A tyrosine stands out among the mostly aliphatic and charged residues on one face of the target, a DUF971 domain-containing protein from Planctomycetota. The binder is a nanobody, whose three variable loops are called CDR1, CDR2 and CDR3. Every structure and binding effect here is a computed prediction and may be mistaken.

Target: MVQPTELKLVDPSRLRIAWSDGEIREYSIHELRDRCPCATCRERRTAPPPPPTELPVLSPAETQPLRIVAMEPTGRYAYHIRFSDGHDTGIYTLDLLRELGSLPSEGAQ

Starting nanobody: QVQLVESGGGLVQVGGSLRLSCVVSGSPFRYATIGWYRQAPGKRREMVADIDLFGGPNYAGSVKGRFTISRDNAKKTSYLQMNNVKPEDTGVYYCRLESMGSYWGQGTQVTVSS

Predicted structure:
């Protein structure tokens, strides 16, 4: 079974995962947040935009750059990721992590 | 069961230094953010510093350049090095682990005297 062997932040906005089969993938933290697989996030991605109602009020966390605050193994096939905006309902399967992200860009490696 | 135990608090003179430690048990530790918060009497608990699972530190503006946070994943321990302390640094210092839940220690008192 292919599994992550290393998790590393290559810059403040990008996560790198090394995999047991030798593959390396990079993920923007914004992409991970946008592609959160929880039911609420999936429903939001497929629903029409809500009409404007009132001015939004952002929490202090929402005014800061997005970060991963925890990324814990859950069972044998997923990670539970908690973000700095308070979102913590995303369970990212290893299959999903292999679908998301991209190969590292040329350069430093 | 997750437990956090702070130590290293005490009395320190203005301009002096103190190092706090937070030892975590019952958690993998390495997959989570560990941080330090403080509370002076009659005030809200405020963030002082945290360090994420990748080793990236963040500091409140009031302590930046004076305090240094670090972590040792093998010892499941976070350290807060407090240098050039000021009277406004007086308070109870709590560590916080942000994993699948938010966990707090009991706190350690820091008192800055002139």
């Amino acid at each position: 079974m292919v599994q992550p062997t290393e998790l590393k932040l290559v810059d403040p906005s990008r996560l790198r995962i090394a995999w047991s089969d030798g593959e390396i993938r990079e993920y923007s933290i914004h992409e991970l947040r946008d592609r959160c697989p929880c039911a609420t996030c999936r429903e939001r991605r497929t629903a029409p935009p809500p009409p404007p109602t009132e001015l939004p009020v952002l929490s202090p966390a929402e005014t800061q750059p997005l970060r991963i605050v925890a990324m814990e193994p859950t069972g044998r096939y997923a990670y539970h990721i908690r973000f700095s905006d308070g979102h913590d309902t995303g369970i990212y399967t290893l299959d999903l992590l292999r679908e998301l992200g991209s190969l590292p860009s040329e350069g430093a490696q | 069961q997750v437990q956090l135990v702070e130590s290293g608090g005490g009395l320190v003179q203005v301009g002096g230094s103190l190092r706090l430690s937070c030892v975590v048990s019952g958690s993998p530790f390495r997959y989570a953010t560990i941080g330090w918060y403080r509370q002076a009497p009659g005030k809200r608990r405020e963030m002082v510093a945290d360090i994420d699972l990748f080793g990236g530190p963040n500091y409140a503006g009031s302590v930046k350049g004076r305090f240094t946070i670090s972590r040792d994943n093998a010892k499941k321990t976070s350290y807060l090095q407090m240098n050039n302390v000021k009277p406004e640094d007086t308070g109870v210092y709590y560590c916080r682990l942000e994993s699948m839940g938010s966990y707090w220690g009991q706190g350690t008192q820091v008192t800055v005297s002139s």

Residues are numbered sequentially along each chain, with no antibody numbering scheme. Each step mutates the incumbent, the best design so far, and is judged against it. The first incumbent is the starting nanobody, which has no reliably predicted position on the target.

## Step 1: position 98

With Glu98 to Tyr in CDR3, can the variant out-bind the incumbent?

No, the two are predicted to tie. An acidic side chain gives way to a neutral aromatic one, but neither design docks convincingly, so there are no contacts to compare. Glu98 stays.

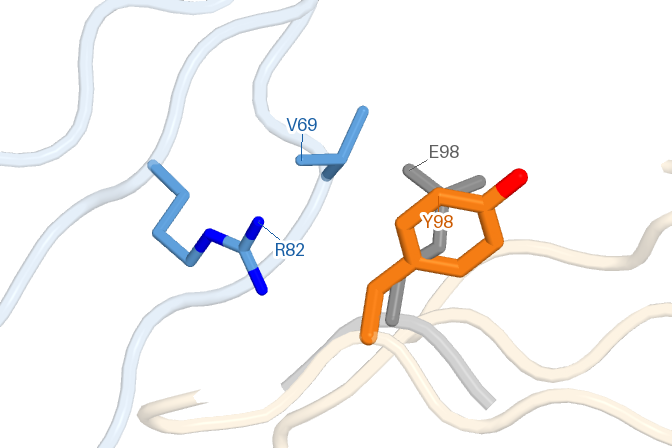
Glu98 to Tyr with target Val69 and Arg82, in the close-up colours of gray for the old side chain, orange for the new and blue for the target. Throughout, dashed lines are the polar contacts of just the one model drawn; the discussion ignores those that don't recur across predictions.

## Step 2: position 53

In which direction does Leu53 to Glu, in CDR2, push predicted binding?

Downward. The mutation puts a negative charge where a hydrophobic side chain was. Lost hydrophobicity is a possible cause, though neither design has a trustworthy pose to show it. Leu53 is kept.

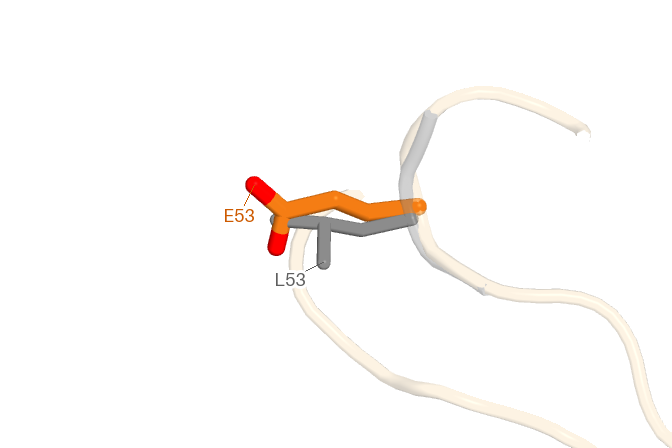
Leu53 to Glu, with the old binder laid onto the new pose and no target residue near enough to draw.

## Step 3: positions 52 and 54

Does predicted binding rise after Asp52 to Thr and Phe54 to Tyr, both in CDR2?

No, it falls. The loop loses a charge and gains a hydroxyl on its aromatic ring. Placement remains uncertain, and the loss cannot be assigned to either mutation alone. Both are dropped.

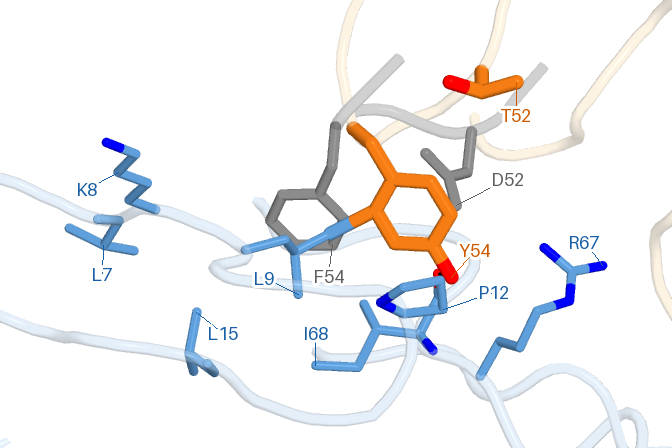
Asp52 to Thr and Phe54 to Tyr, with target residues including Leu7, Leu9, Leu15 and Ile68.

## Step 4: position 52

Does Asp52 to Ser, in CDR2, reduce binding to the target?

Yes, it is predicted to. Both variants lacking this aspartate have now fared worse. Aspartate can brace a loop through hydrogen bonds, but that role is conjecture without a dependable structure of the complex. Asp52 remains.

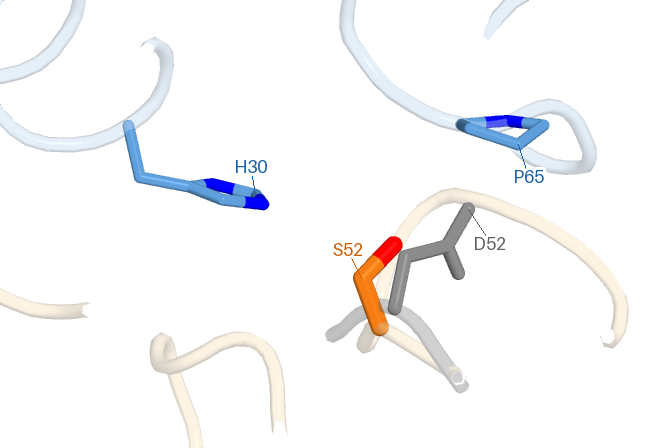
Asp52 to Ser with target His30 and Pro65, the old binder overlaid on the new pose.

## Step 5: position 53

Which better describes the Leu53 to Gln variant: a stronger predicted binder than the incumbent, or a weaker one?

A weaker one. Glutamine resembles glutamate without the charge, so charge alone is unlikely to explain the loss in step 2. The docking is still too uncertain to say more, and the mutation is discarded.

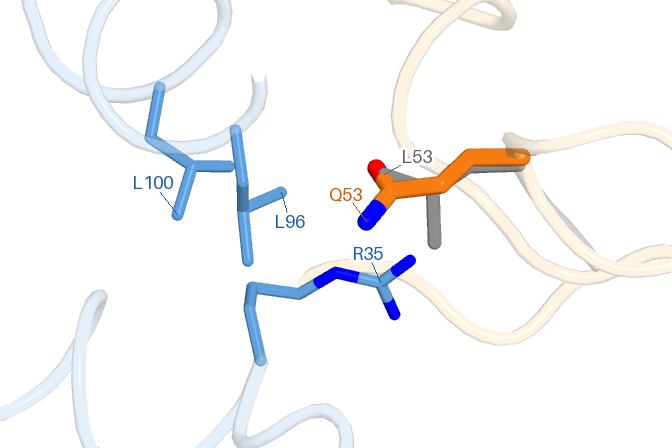
Leu53 to Gln with target Arg35, Leu96 and Leu100, the old binder overlaid on the new pose.

## Step 6: positions 31 and 99

Can a variant carrying Tyr31 to Ile in CDR1 and Ser99 to His in CDR3 out-bind the incumbent?

No, it falls short in the prediction. One loop loses an aromatic ring while the other gains one. No credible interface emerges to tell their effects apart, and neither mutation goes forward.

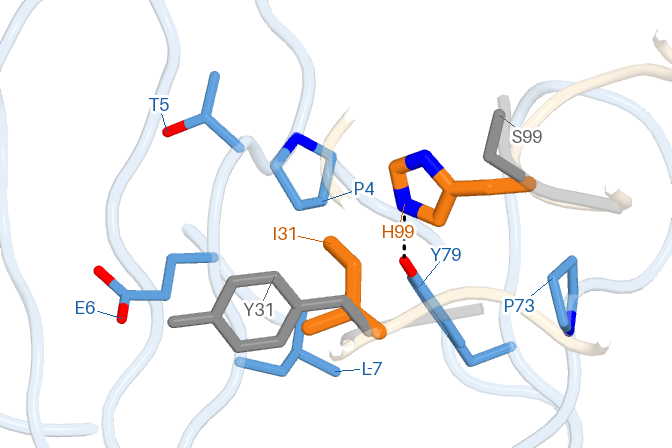
Tyr31 to Ile and Ser99 to His with target residues including Leu7, Pro73 and Tyr79, the old binder overlaid on the new pose.

## Step 7: positions 53 and 54

Which way do Leu53 to Tyr and Phe54 to Tyr move predicted binding?

Downward. Two neighbouring hydrophobic residues in CDR2 acquire polar hydroxyls, and position 53 also grows bulkier. Either change could be responsible, since the pose stays unresolved. The incumbent stands.

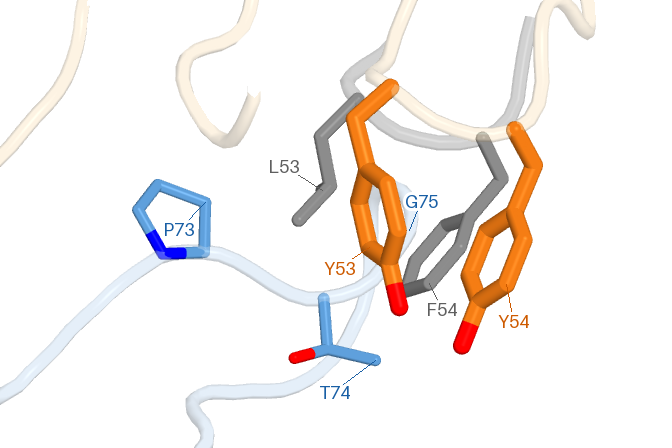
Leu53 to Tyr and Phe54 to Tyr with target Pro73, Thr74 and Gly75, the old binder overlaid on the new pose.

## Step 8: position 53

Is there a rise in predicted binding after Leu53 to Val?

No, there is a fall. Valine is hydrophobic too, but shorter and branched closer to the backbone. Taken with the glutamate, glutamine and tyrosine variants, this suggests that leucine's shape matters as well as its oiliness, although no reliable contacts confirm it. Leu53 stays.

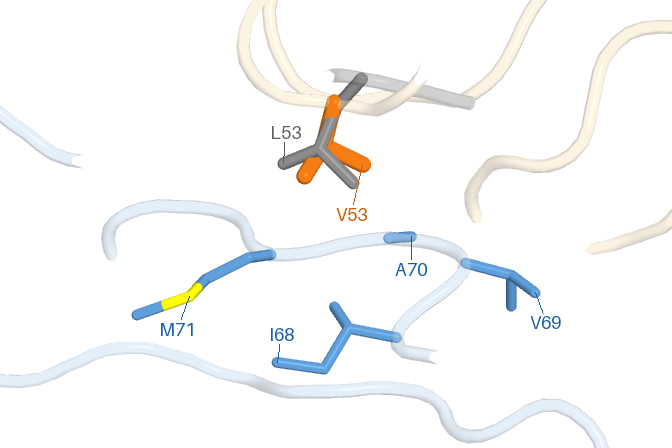
Leu53 to Val with target Ile68, Val69, Ala70 and Met71.

## Step 9: positions 33 and 96

Do Thr33 to Ser in CDR1 and Arg96 to Tyr in CDR3 reduce binding to the target?

Yes, the pair lowers predicted binding. The first mutation removes a methyl group, and the second trades a positive charge for a ring. With both designs poorly placed, the cause is unclear. Both are rejected.

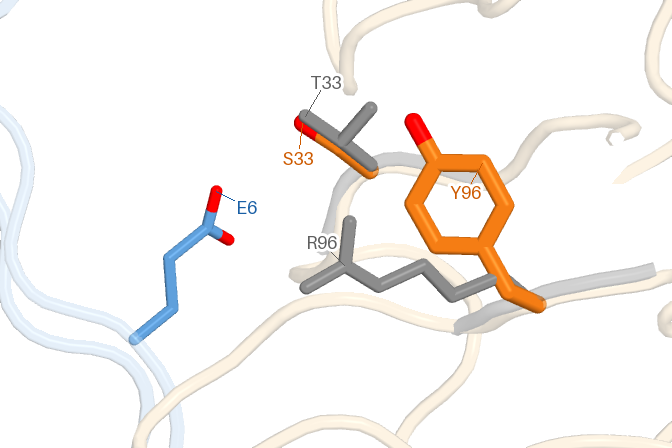
Thr33 to Ser and Arg96 to Tyr with target Glu6, the old binder overlaid on the new pose.

## Step 10: positions 31 and 99

With Tyr31 to Asn and Ser99 to Thr, is the variant a stronger or a weaker binder than the incumbent?

Neither; it is predicted to bind about equally. CDR1 gives up a ring, while CDR3 keeps its hydroxyl and adds a methyl. A tie between two designs without settled poses says little about either position, and the incumbent is unchanged.

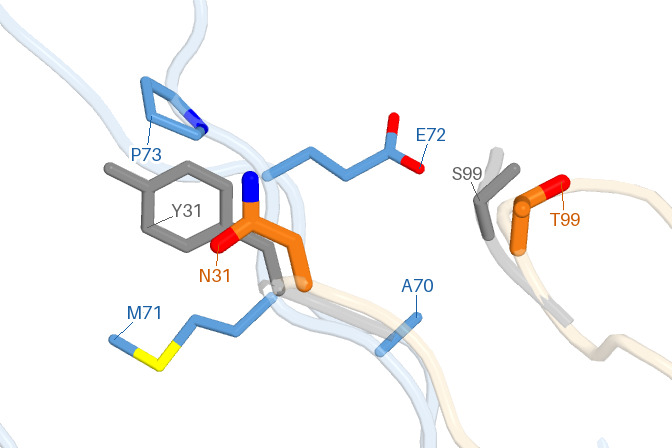
Tyr31 to Asn and Ser99 to Thr with target Ala70, Met71, Glu72 and Pro73.

## Step 11: positions 33 and 101

Can Thr33 to Asp in CDR1, together with Gly101 to Glu in CDR3, yield a variant that out-binds the incumbent?

No, it is predicted to fall short. The pair adds two negative charges and removes a flexible glycine. There is again no firm pose from which to read a reason, and both mutations are left behind.

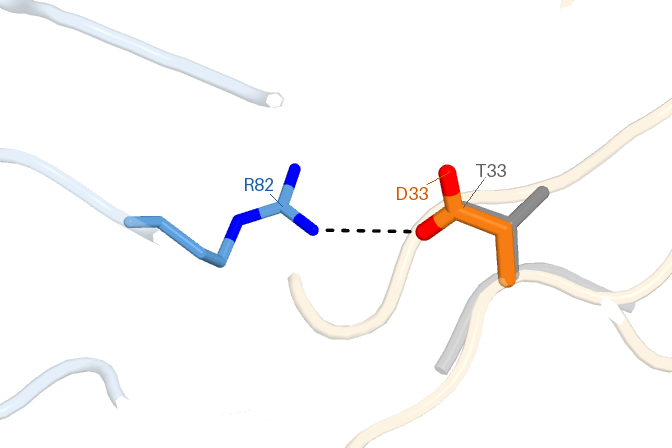
Thr33 to Asp with target Arg82, the old binder overlaid on the new pose.

## Step 12: position 31

In which direction does Tyr31 to Trp, in CDR1, push predicted binding?

Upward. Where the tyrosine design had no definite placement, this one settles onto the target. Trp31 rests against target Met71, Glu72, Pro73 and Tyr79, and its backbone forms a hydrogen bond with the backbone of Met71.

Tryptophan's broad double ring suits a patch built from methionine, proline and an aromatic residue. It probably covers that patch more fully than tyrosine can, helping to hold the two backbones together. This variant becomes the incumbent.

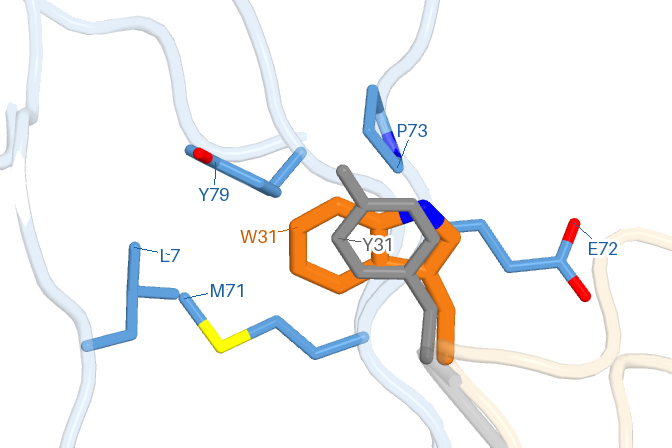
Tyr31 to Trp with target Leu7, Met71, Glu72, Pro73 and Tyr79.

## Step 13: position 31

Does predicted binding rise after Trp31 to Leu?

No, it falls sharply. Tryptophan's contacts with target Met71, Glu72, Pro73 and Tyr79 give way to a complex with no reliable pose. Leucine is hydrophobic and has the same backbone groups for bonding to Met71, so those features are apparently not enough. A large, flat side chain seems to be what anchors the loop, and Trp31 is retained.

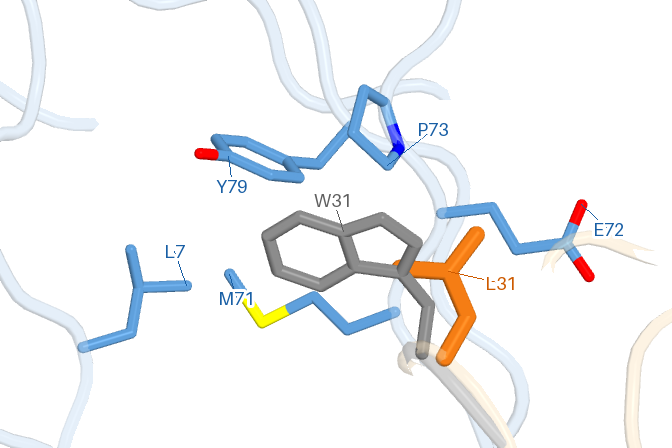
Trp31 to Leu with target Leu7, Met71, Glu72, Pro73 and Tyr79, the variant laid onto the earlier design's pose.

## Step 14: position 99

Does Ser99 to Asn, in CDR3, reduce binding to the target?

Yes, the predicted reduction is large. In the incumbent, the backbone of Ser99 makes a hydrogen bond to target Arg82; with asparagine, the whole placement becomes doubtful. A backbone bond does not directly explain a side-chain preference, but the larger amide may crowd the site or reshape the loop. Ser99 stays.

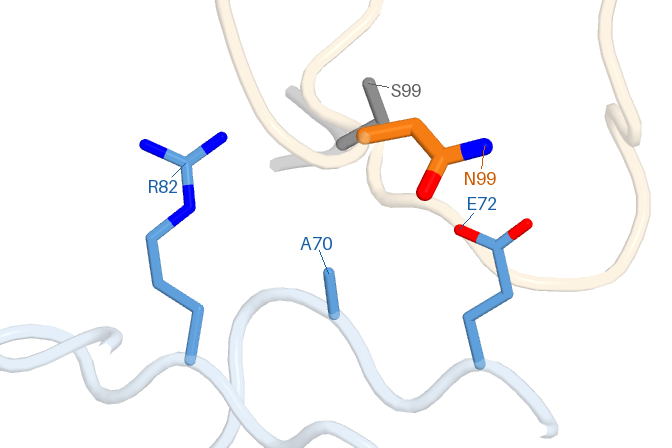
Ser99 to Asn with target Ala70, Glu72 and Arg82.

## Step 15: position 56

Is the Gly56 to Leu variant, altered in CDR2, better described as a stronger binder than the incumbent or a weaker one?

A stronger one, by prediction. Glycine has no side chain and makes no lasting contact with the target, whereas leucine reaches target Leu9 and Pro12. Both are nonpolar, so the gain likely comes from burying more hydrophobic surface. Leu56 joins Trp31 in the new incumbent.

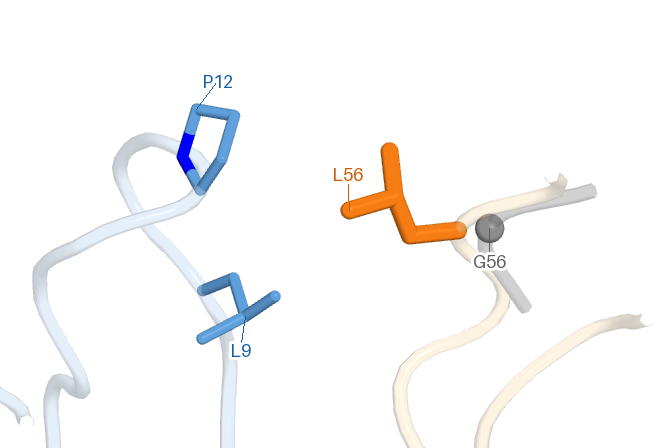
Gly56 to Leu with target Leu9 and Pro12.

## Step 16: positions 28 and 101

Can the variant with Pro28 to Leu in CDR1 and Gly101 to Arg in CDR3 out-bind the incumbent?

Yes, it is predicted to. Leu28 lies against target Glu72, as the proline did. Gly101 only grazed target Arg82, and Arg101 has no persistent partner on the target.

The clearer changes occur elsewhere. Binder Leu53 gains contact with target Ile68, and binder Ser99 gains a hydrogen bond to target Glu72. Meanwhile, binder Trp31 loses touch with Glu72, and binder Met100 with target Ala70. The loops may be seating themselves more favorably, but neither mutation can be credited alone. Both are carried forward.

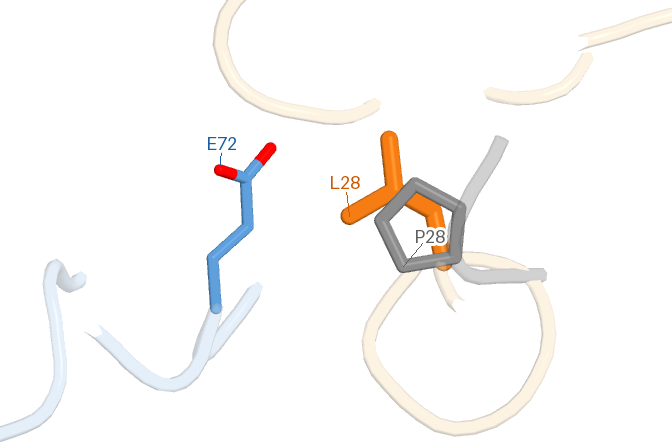
Pro28 to Leu with target Glu72.

## Step 17: position 99

Which way does Ser99 to Val push predicted binding?

Steeply downward. Serine's hydrogen bond to target Glu72 is replaced by mere contact with valine, and binder Met100 also loses its contact with Glu72. Valine has no hydroxyl to offer the carboxylate. Since polar asparagine also fared badly, the position probably needs both small size and a hydrogen-bond donor. Threonine's tie in step 10 is weak evidence, having come with another mutation and no settled pose. Ser99 is kept.

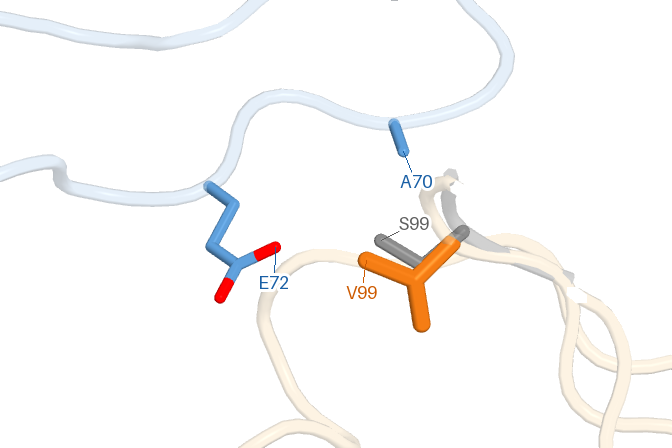
Ser99 to Val with target Ala70 and Glu72.

## What the target wants

The best design overall comes from step 16 and carries Pro28 to Leu, Tyr31 to Trp, Gly56 to Leu and Gly101 to Arg. It is predicted to bind far better than the starting nanobody, with a confidently modelled interface.

Final nanobody: QVQLVESGGGLVQVGGSLRLSCVVSGSLFRWATIGWYRQAPGKRREMVADIDLFGLPNYAGSVKGRFTISRDNAKKTSYLQMNNVKPEDTGVYYCRLESMRSYWGQGTQVTVSS

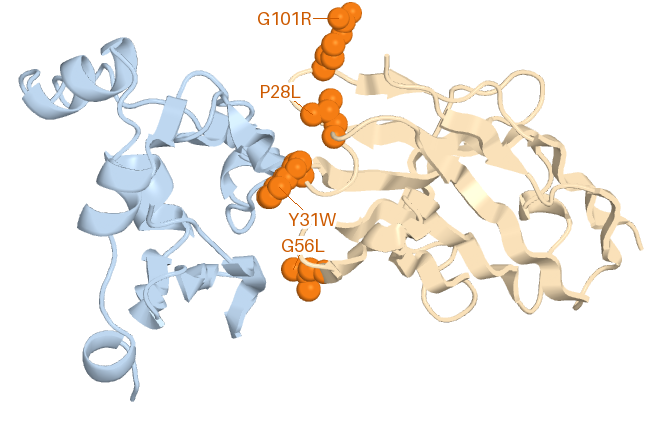
The whole final complex, with the target in pale blue, the binder in pale orange and side chains that differ from the start as orange spheres.

In CDR1, the predictions favor tryptophan at position 31, lying against target Pro73 and Tyr79 while its backbone bonds to that of Met71. Binder Thr33 extends this pairing along the target strand, bonding to the backbone of Val69 through both its own backbone and its hydroxyl. Binder Leu28 touches target Glu72, though its benefit is never separated from that of Arg101.

In CDR2, they favor hydrophobic side chains. Binder Leu53 meets target Ile68 and Met71; binder Phe54 sits among target Leu7, Lys8, Leu9, Leu15 and Ile68; and binder Leu56 covers target Leu9 and Pro12.

In CDR3, they favor a small hydroxyl-bearing residue, Ser99, to bond with target Glu72. Binder Met100 rests on target Glu72, His80 and Arg82. Binder Glu98 contacts target Val69 and forms a salt bridge with Arg82, although its importance in this pose is untested.

The predictions weigh most heavily against shrinking Trp31 to leucine and replacing Ser99 with asparagine or valine. More tentatively, because the evidence comes from designs with uncertain poses, they discourage giving up Asp52 or making position 53 polar or shorter.